Substitutions in a nanobody against an Ignicoccus CRM domain protein

The starting design is a 115-residue nanobody modelled against helices and loops of a CRM domain-containing protein from Ignicoccus. All structures and binding outcomes here are computed, not measured.

Target: MKELRGRLSQMKPTVHIGKNGLSEAVLNEIKRQLRDKGYVKVKIEKSVIRILEYDRKDVAREVAERLGAELLDVRGRTFVLVDNKKGISLDALVPKKRKRR

Starting design: QVQLQESGGGLVQAGGSLRLSCAVSGISASKVIHYWYRQAPGKQRELVAIIKPRGSTEYADSAKGRFTISRDNTKNTVYLQMDNLKPEDTAVYYCNAEGPLGSYWGQGTQVTVSS

Numbering runs sequentially along each chain, not by an antibody scheme. The binder's CDR1 meets target Leu52, Tyr54 and Asp58, while CDR2 gathers around target Glu53. CDR3 runs past target Tyr54 toward Leu22, Glu62 and Arg66. Every substitution is made in the binder, on the best design so far, called the parent.

Binder Ser56 hydrogen-bonds to target Glu53, and binder Pro100 rests against target Tyr54, Val59 and Glu62. Following S56Y and P100R, how does the design compare with the parent?

Result: It is predicted to bind far worse, and has no reliable pose. Both new side chains are much larger and may crowd their sites.

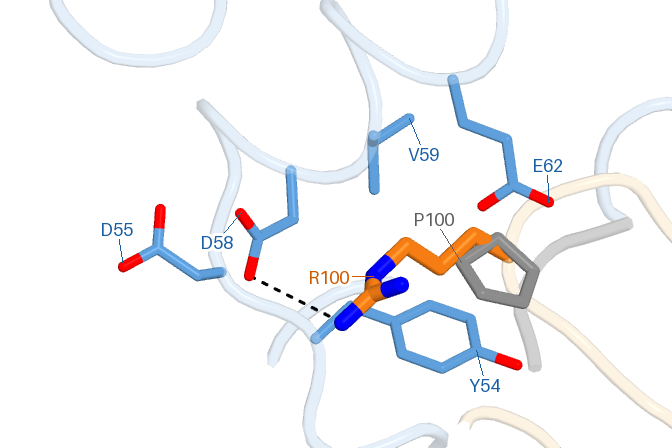
P100R near target Tyr54, Asp58, Val59 and Glu62, with the old side chain gray, the new one orange and target residues blue. Dashes in these pictures mark polar contacts in a single prediction; the text follows the consensus of the predictions, so the two can differ.

S56A removes the hydroxyl that bonds to target Glu53, and L101V shortens a leucine touching target Leu22, Glu62 and Arg66. Which way does binding move?

Result: Downward, by prediction, with the binder's placement uncertain. A lost hydrogen bond, a shorter hydrophobic reach or both could be responsible.

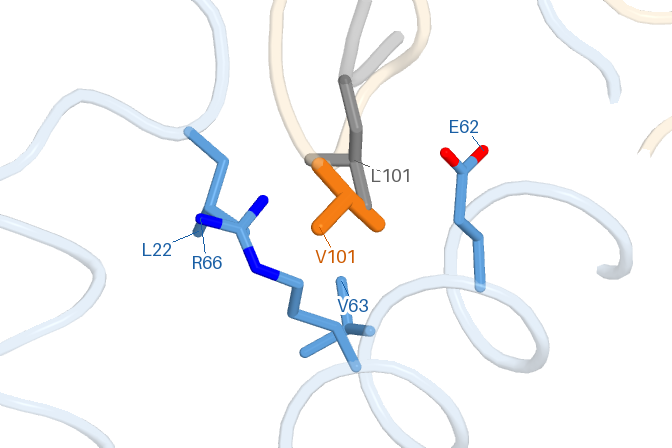
L101V beside target Leu22, Glu62, Val63 and Arg66.

Binder Val32 only grazes target Tyr54, whereas binder Ile33 lies against target Leu52 and Tyr54. Do V32I and I33P make a better binder?

Result: No, a far poorer one is predicted, with no settled pose. Proline may distort the CDR1 backbone, though its effect is not isolated.

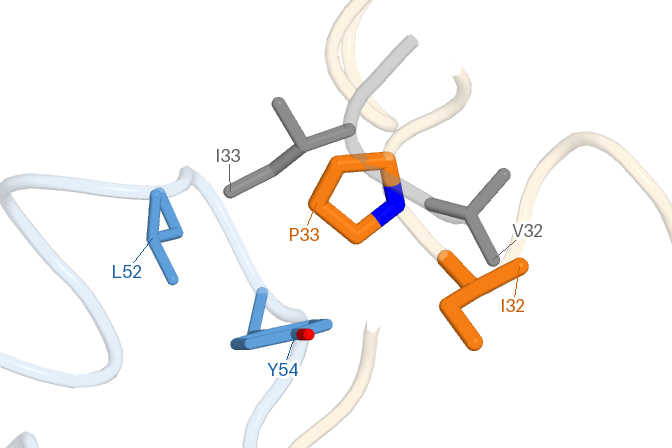
V32I and I33P beside target Leu52 and Tyr54.

Binder Pro53 contacts target Glu53 and Tyr54, and the backbone of binder Glu98 bonds to that tyrosine. What is the impact of P53R with E98I?

Result: Strongly negative, the prediction says. No dependable contacts emerge to explain it, although losing proline could loosen CDR2.

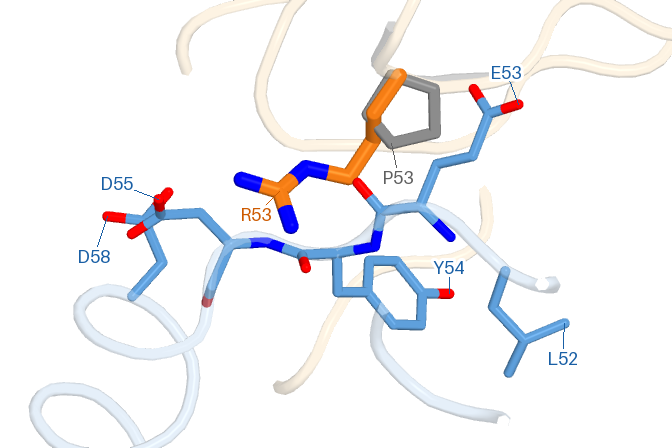
P53R laid onto the parent's pose, near target Glu53, Tyr54 and Asp55.

I33E puts an acid where isoleucine meets target Leu52 and Tyr54, and P100I replaces the proline against target Tyr54, Val59 and Glu62. Is the pair worth making?

Result: Probably not; binding is predicted to fall sharply, and the pose is unresolved. Burying a charge against a hydrophobic patch is a plausible cause.

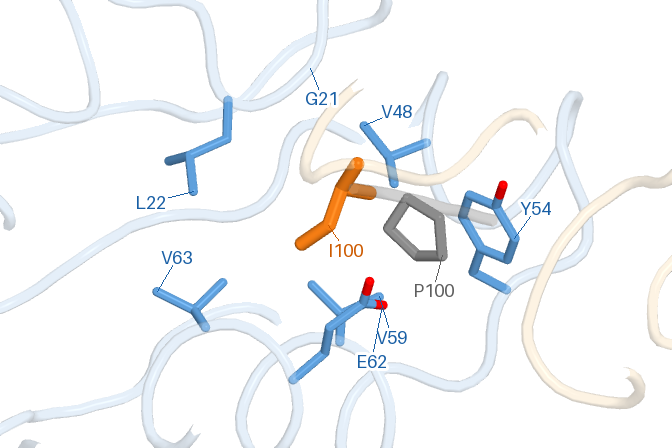
P100I among target Gly21, Leu22, Tyr54, Val59 and Glu62.

Binder Lys31 forms a salt bridge with target Asp58, and binder Pro53 sits against target Glu53 and Tyr54. How does a design with K31F and P53T compare?

Result: Its predicted binding is far worse, without a trustworthy pose. Phenylalanine cannot keep the salt bridge, and threonine may hold the loop less firmly.

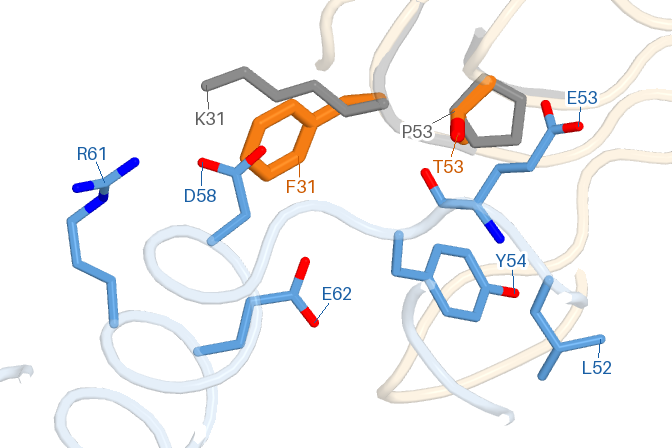
K31F and P53T laid onto the parent's pose, near target Glu53, Tyr54 and Asp58.

S56Y alone replaces the serine bonded to target Glu53. In which direction does binding change?

Result: Steeply downward, as computed, with no clear pose. Tyrosine has a hydroxyl too, but its ring probably cannot fit where serine does.

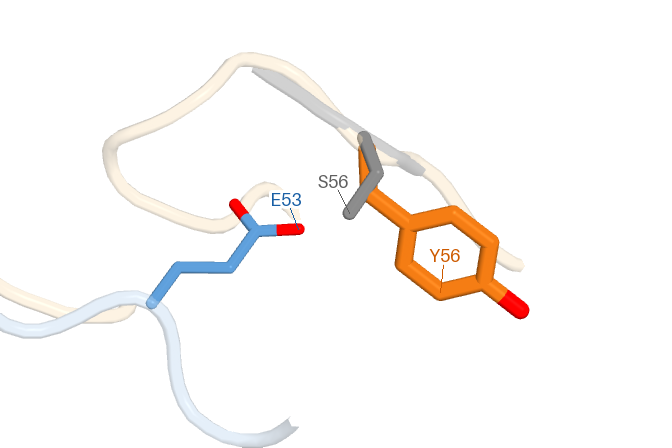
S56Y laid onto the parent's pose, beside target Glu53.

Binder Ile33 and Pro100 both lean on target Tyr54. Is the version with I33E and P100F better than the parent?

Result: No, it is predicted to be much poorer and cannot be placed reliably. The acid may again disrupt hydrophobic packing, so phenylalanine cannot be judged separately.

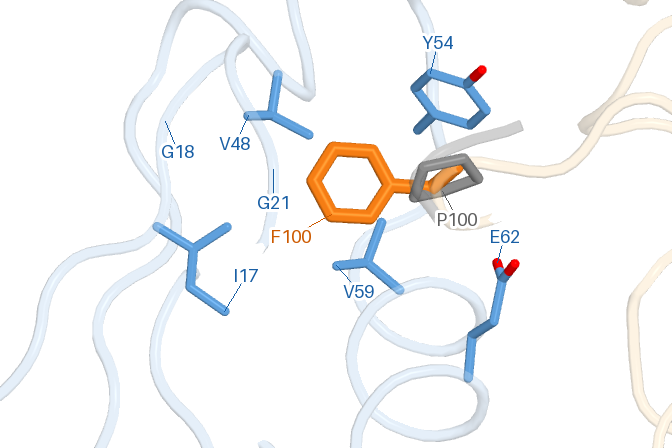
P100F among target Ile17, Gly21, Tyr54 and Val59.

S56A takes away the hydroxyl facing target Glu53, while P100L replaces the ring touching target Tyr54, Val59 and Glu62. How is binding affected?

Result: Very negatively, by prediction, leaving no convincing pose. Both designs with S56A lose ground, which implicates alanine without isolating it.

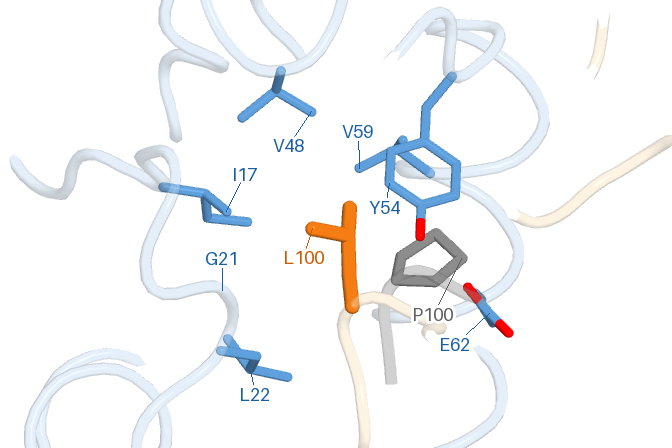
P100L among target Ile17, Leu22, Tyr54, Val59 and Glu62.

Is I33D worth making alone, at the contact with target Leu52 and Tyr54?

Result: Probably not; a large loss is predicted, and the pose is uncertain. Aspartate likely gives up both nonpolar packing and its surrounding water, consistent with the I33E designs.

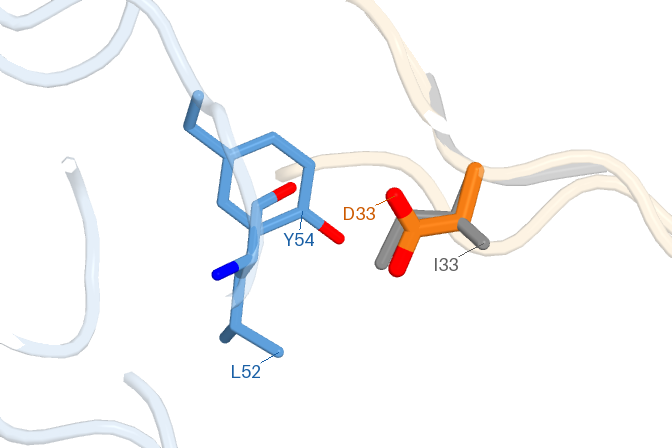
I33D laid onto the parent's pose, beside target Leu52 and Tyr54.

Binder Arg54 bonds to the backbone of target Ile49 and holds target Glu53, while binder Leu101 touches target Leu22, Glu62 and Arg66. How does binding compare after R54Y and L101Y?

Result: It is predicted to be far worse, with no firm placement. The rings may miss arginine's hydrogen bond or overfill leucine's site.

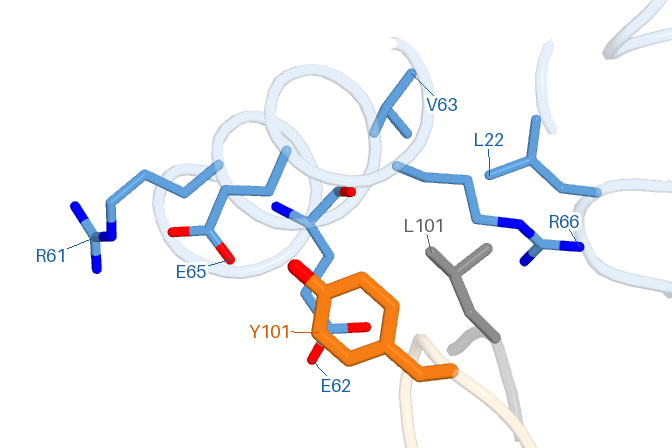
L101Y laid onto the parent's pose, near target Leu22, Glu62 and Arg66.

E98K reverses the charge of a residue whose backbone bonds to target Tyr54. Which way does binding go?

Result: Strongly upward in the prediction, and this design becomes the parent. Binder Lys98 keeps the same backbone bond, so its contacts do not explain the gain. A positive charge may better suit a target face bearing Glu53, Asp58 and Glu62.

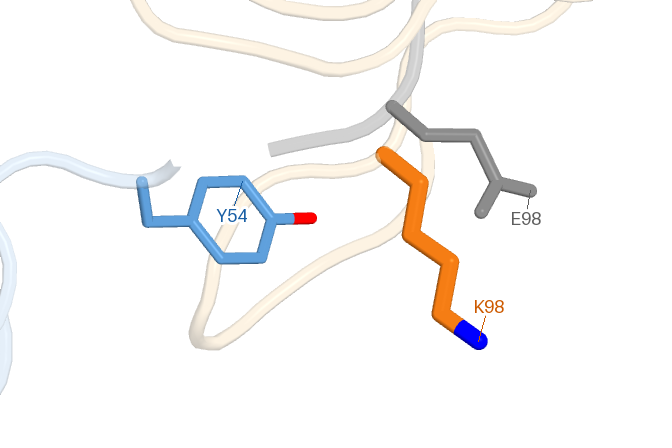
E98K beside target Tyr54.

I33M alters the contact with target Leu52 and Tyr54, and S56L replaces the serine bonded to target Glu53. Is this a better binder than the new parent?

Result: No, it is computed to be far poorer, with an unreliable pose. Leucine may crowd the glutamate, though methionine could also contribute.

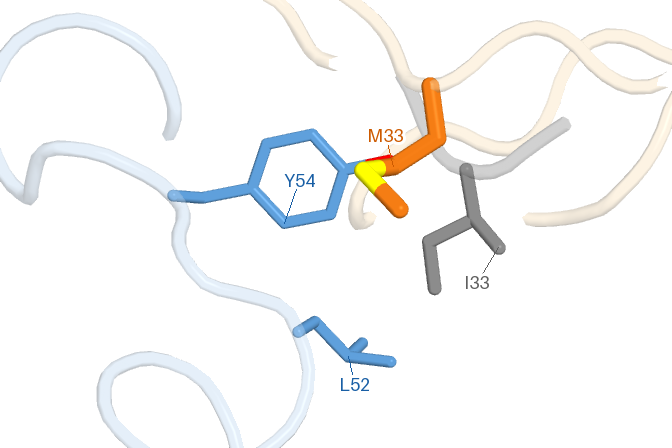
I33M beside target Leu52 and Tyr54.

S56G removes the side chain bonded to target Glu53, and P100I replaces the proline against target Tyr54, Val59 and Glu62. What is the impact?

Result: Negligible, by prediction, so neither is kept. Binder Gly56 bonds to target Glu53 through its backbone. Binder Ile100 additionally reaches target Ile17, Gly21 and Leu22, and the CDR3 backbone gains bonds to target Glu62. These gains may be offset by glycine's flexibility.

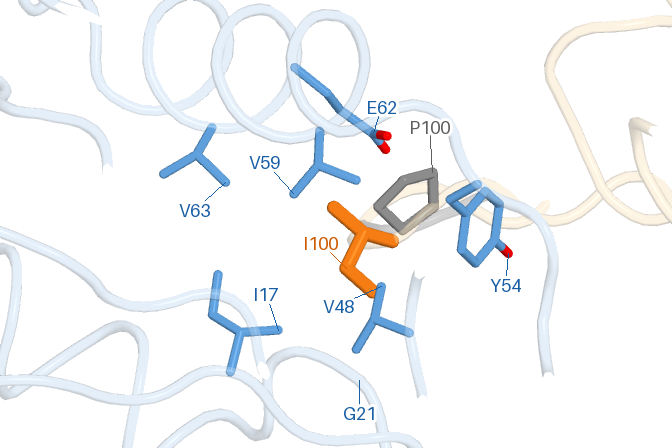
P100I among target Ile17, Gly21, Tyr54, Val59 and Glu62.

Binder Arg54 and Ser56 both hold target Glu53, and the arginine also reaches target Ile49. Are R54N and S56P worthwhile?

Result: Probably not; predicted binding drops steeply and no pose is secure. Asparagine has less reach, and proline lacks both a hydroxyl and a backbone NH, probably leaving the glutamate poorly held.

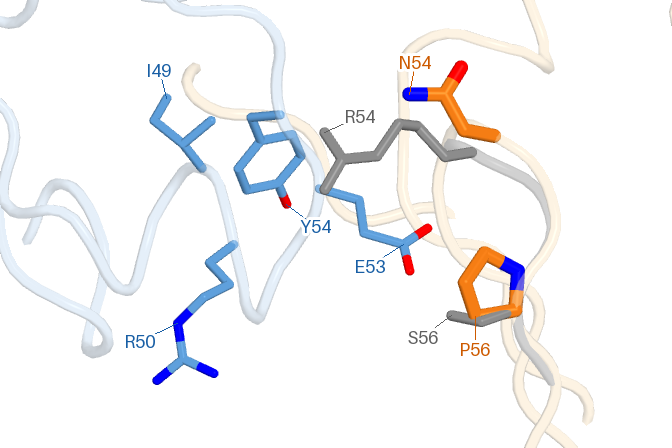
R54N and S56P laid onto the parent's pose, near target Ile49 and Glu53.

R54T shortens the arginine reaching target Ile49, and L101I reshapes a leucine now touching target Leu22, Glu62, Val63 and Arg66. How does this design compare?

Result: It is expected to bind far worse, and its pose is doubtful. Losing arginine is a likely cause, as other designs that replace it also fall.

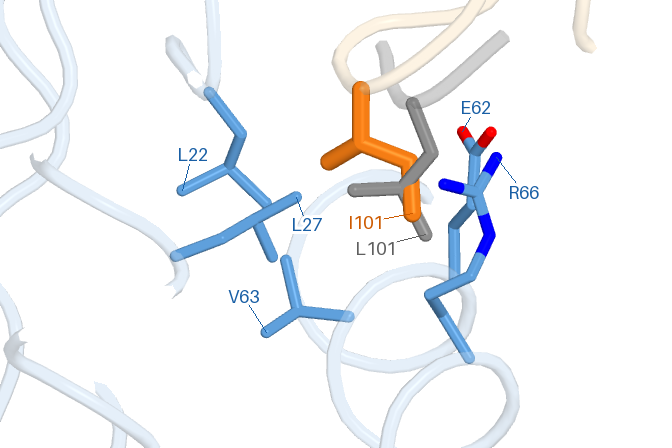
L101I among target Leu22, Leu27, Glu62, Val63 and Arg66.

The backbone of binder Gly99 bonds to target Tyr54, and binder Leu101 lies between target Leu22 and the helix carrying target Val63. Where do G99K and L101I take binding?

Result: Upward, the prediction says, and both join E98K in the parent. Binder Lys99 keeps the backbone bond and adds a salt bridge to target Glu62, while binder Ile101 also reaches target Leu27. Either could supply the gain.

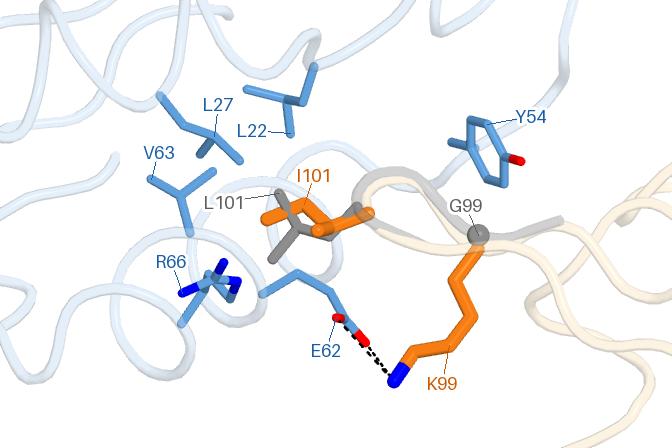
G99K and L101I near target Leu22, Leu27, Tyr54 and Glu62.

R54V and S56F put nonpolar side chains at positions bonded to target Ile49 and Glu53. Is the binder better?

Result: No, it is predicted to be far poorer, without a credible pose. Neither side chain can hydrogen-bond, and phenylalanine probably crowds the glutamate.

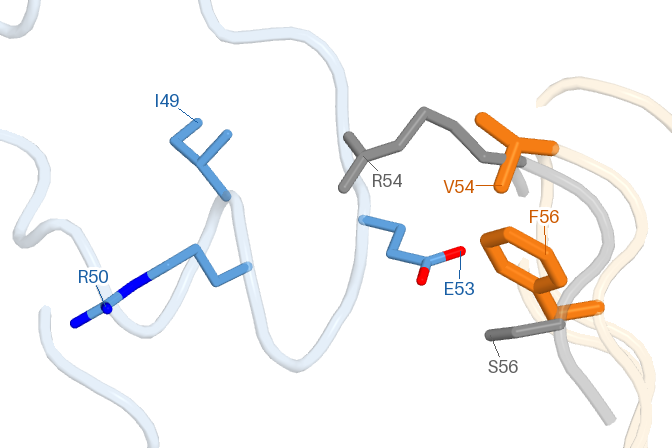
R54V and S56F near target Ile49, Arg50 and Glu53.

Binder Pro100 touches target Tyr54, Val59 and Glu62, while binder Gly102 makes no lasting contact. What effect do P100I and G102S have?

Result: A positive one is predicted, and both are kept. Binder Ile100 nestles against target Ile17, Gly21, Leu22, Tyr54 and Val59. Target Glu62 now bonds to the binder's Ser102 hydroxyl and backbone at positions 100 to 102, while its salt bridge with binder Lys99 gives way to simple contact. Broader packing and these hydrogen bonds may both help, but neither substitution is tested alone.

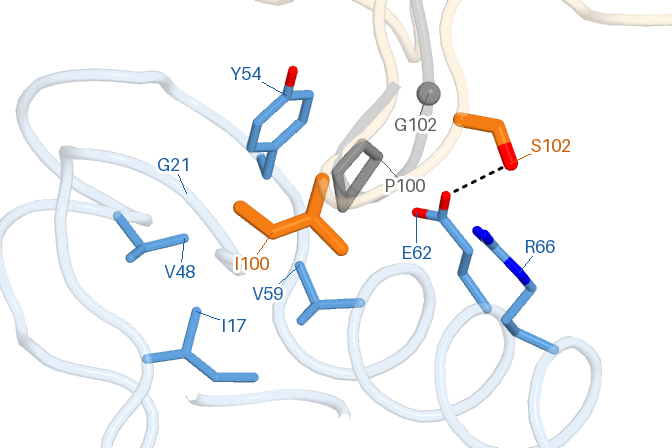
P100I and G102S near target Ile17, Gly21, Tyr54, Val59 and Glu62.

The best design overall carries E98K, G99K, P100I, L101I and G102S, all in CDR3. It is predicted to bind far better than the start, with a confidently modelled interface.

Final design: QVQLQESGGGLVQAGGSLRLSCAVSGISASKVIHYWYRQAPGKQRELVAIIKPRGSTEYADSAKGRFTISRDNTKNTVYLQMDNLKPEDTAVYYCNAKKIISSYWGQGTQVTVSS

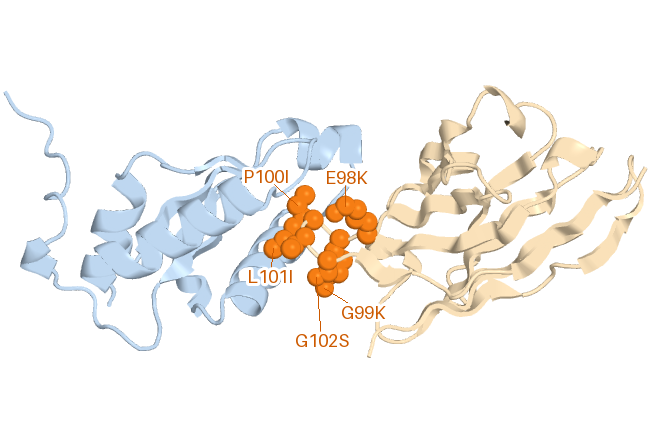
The final complex, with the target pale blue, the binder pale orange and the side chains that differ from the start as orange spheres.

What does this target want from a binder? In CDR1 and CDR2, the predictions favor the starting chemistry: binder Lys31 for target Asp58, hydrophobic binder Ile33 for target Leu52 and Tyr54, and binder Lys52, Pro53, Arg54 and Ser56 around target Glu53. In CDR3 they favor lysine at 98 most clearly. As pairs, they also favor lysine at 99 with isoleucine at 101, and isoleucine at 100 with serine at 102, which cover the nonpolar patch around target Leu22 and give target Glu62 hydrogen-bond partners.

The predictions disfavor an acid at binder position 33 and bulk at 56. Replacing binder Lys31, Pro53 or Arg54 also looks risky, although that evidence comes only from paired substitutions.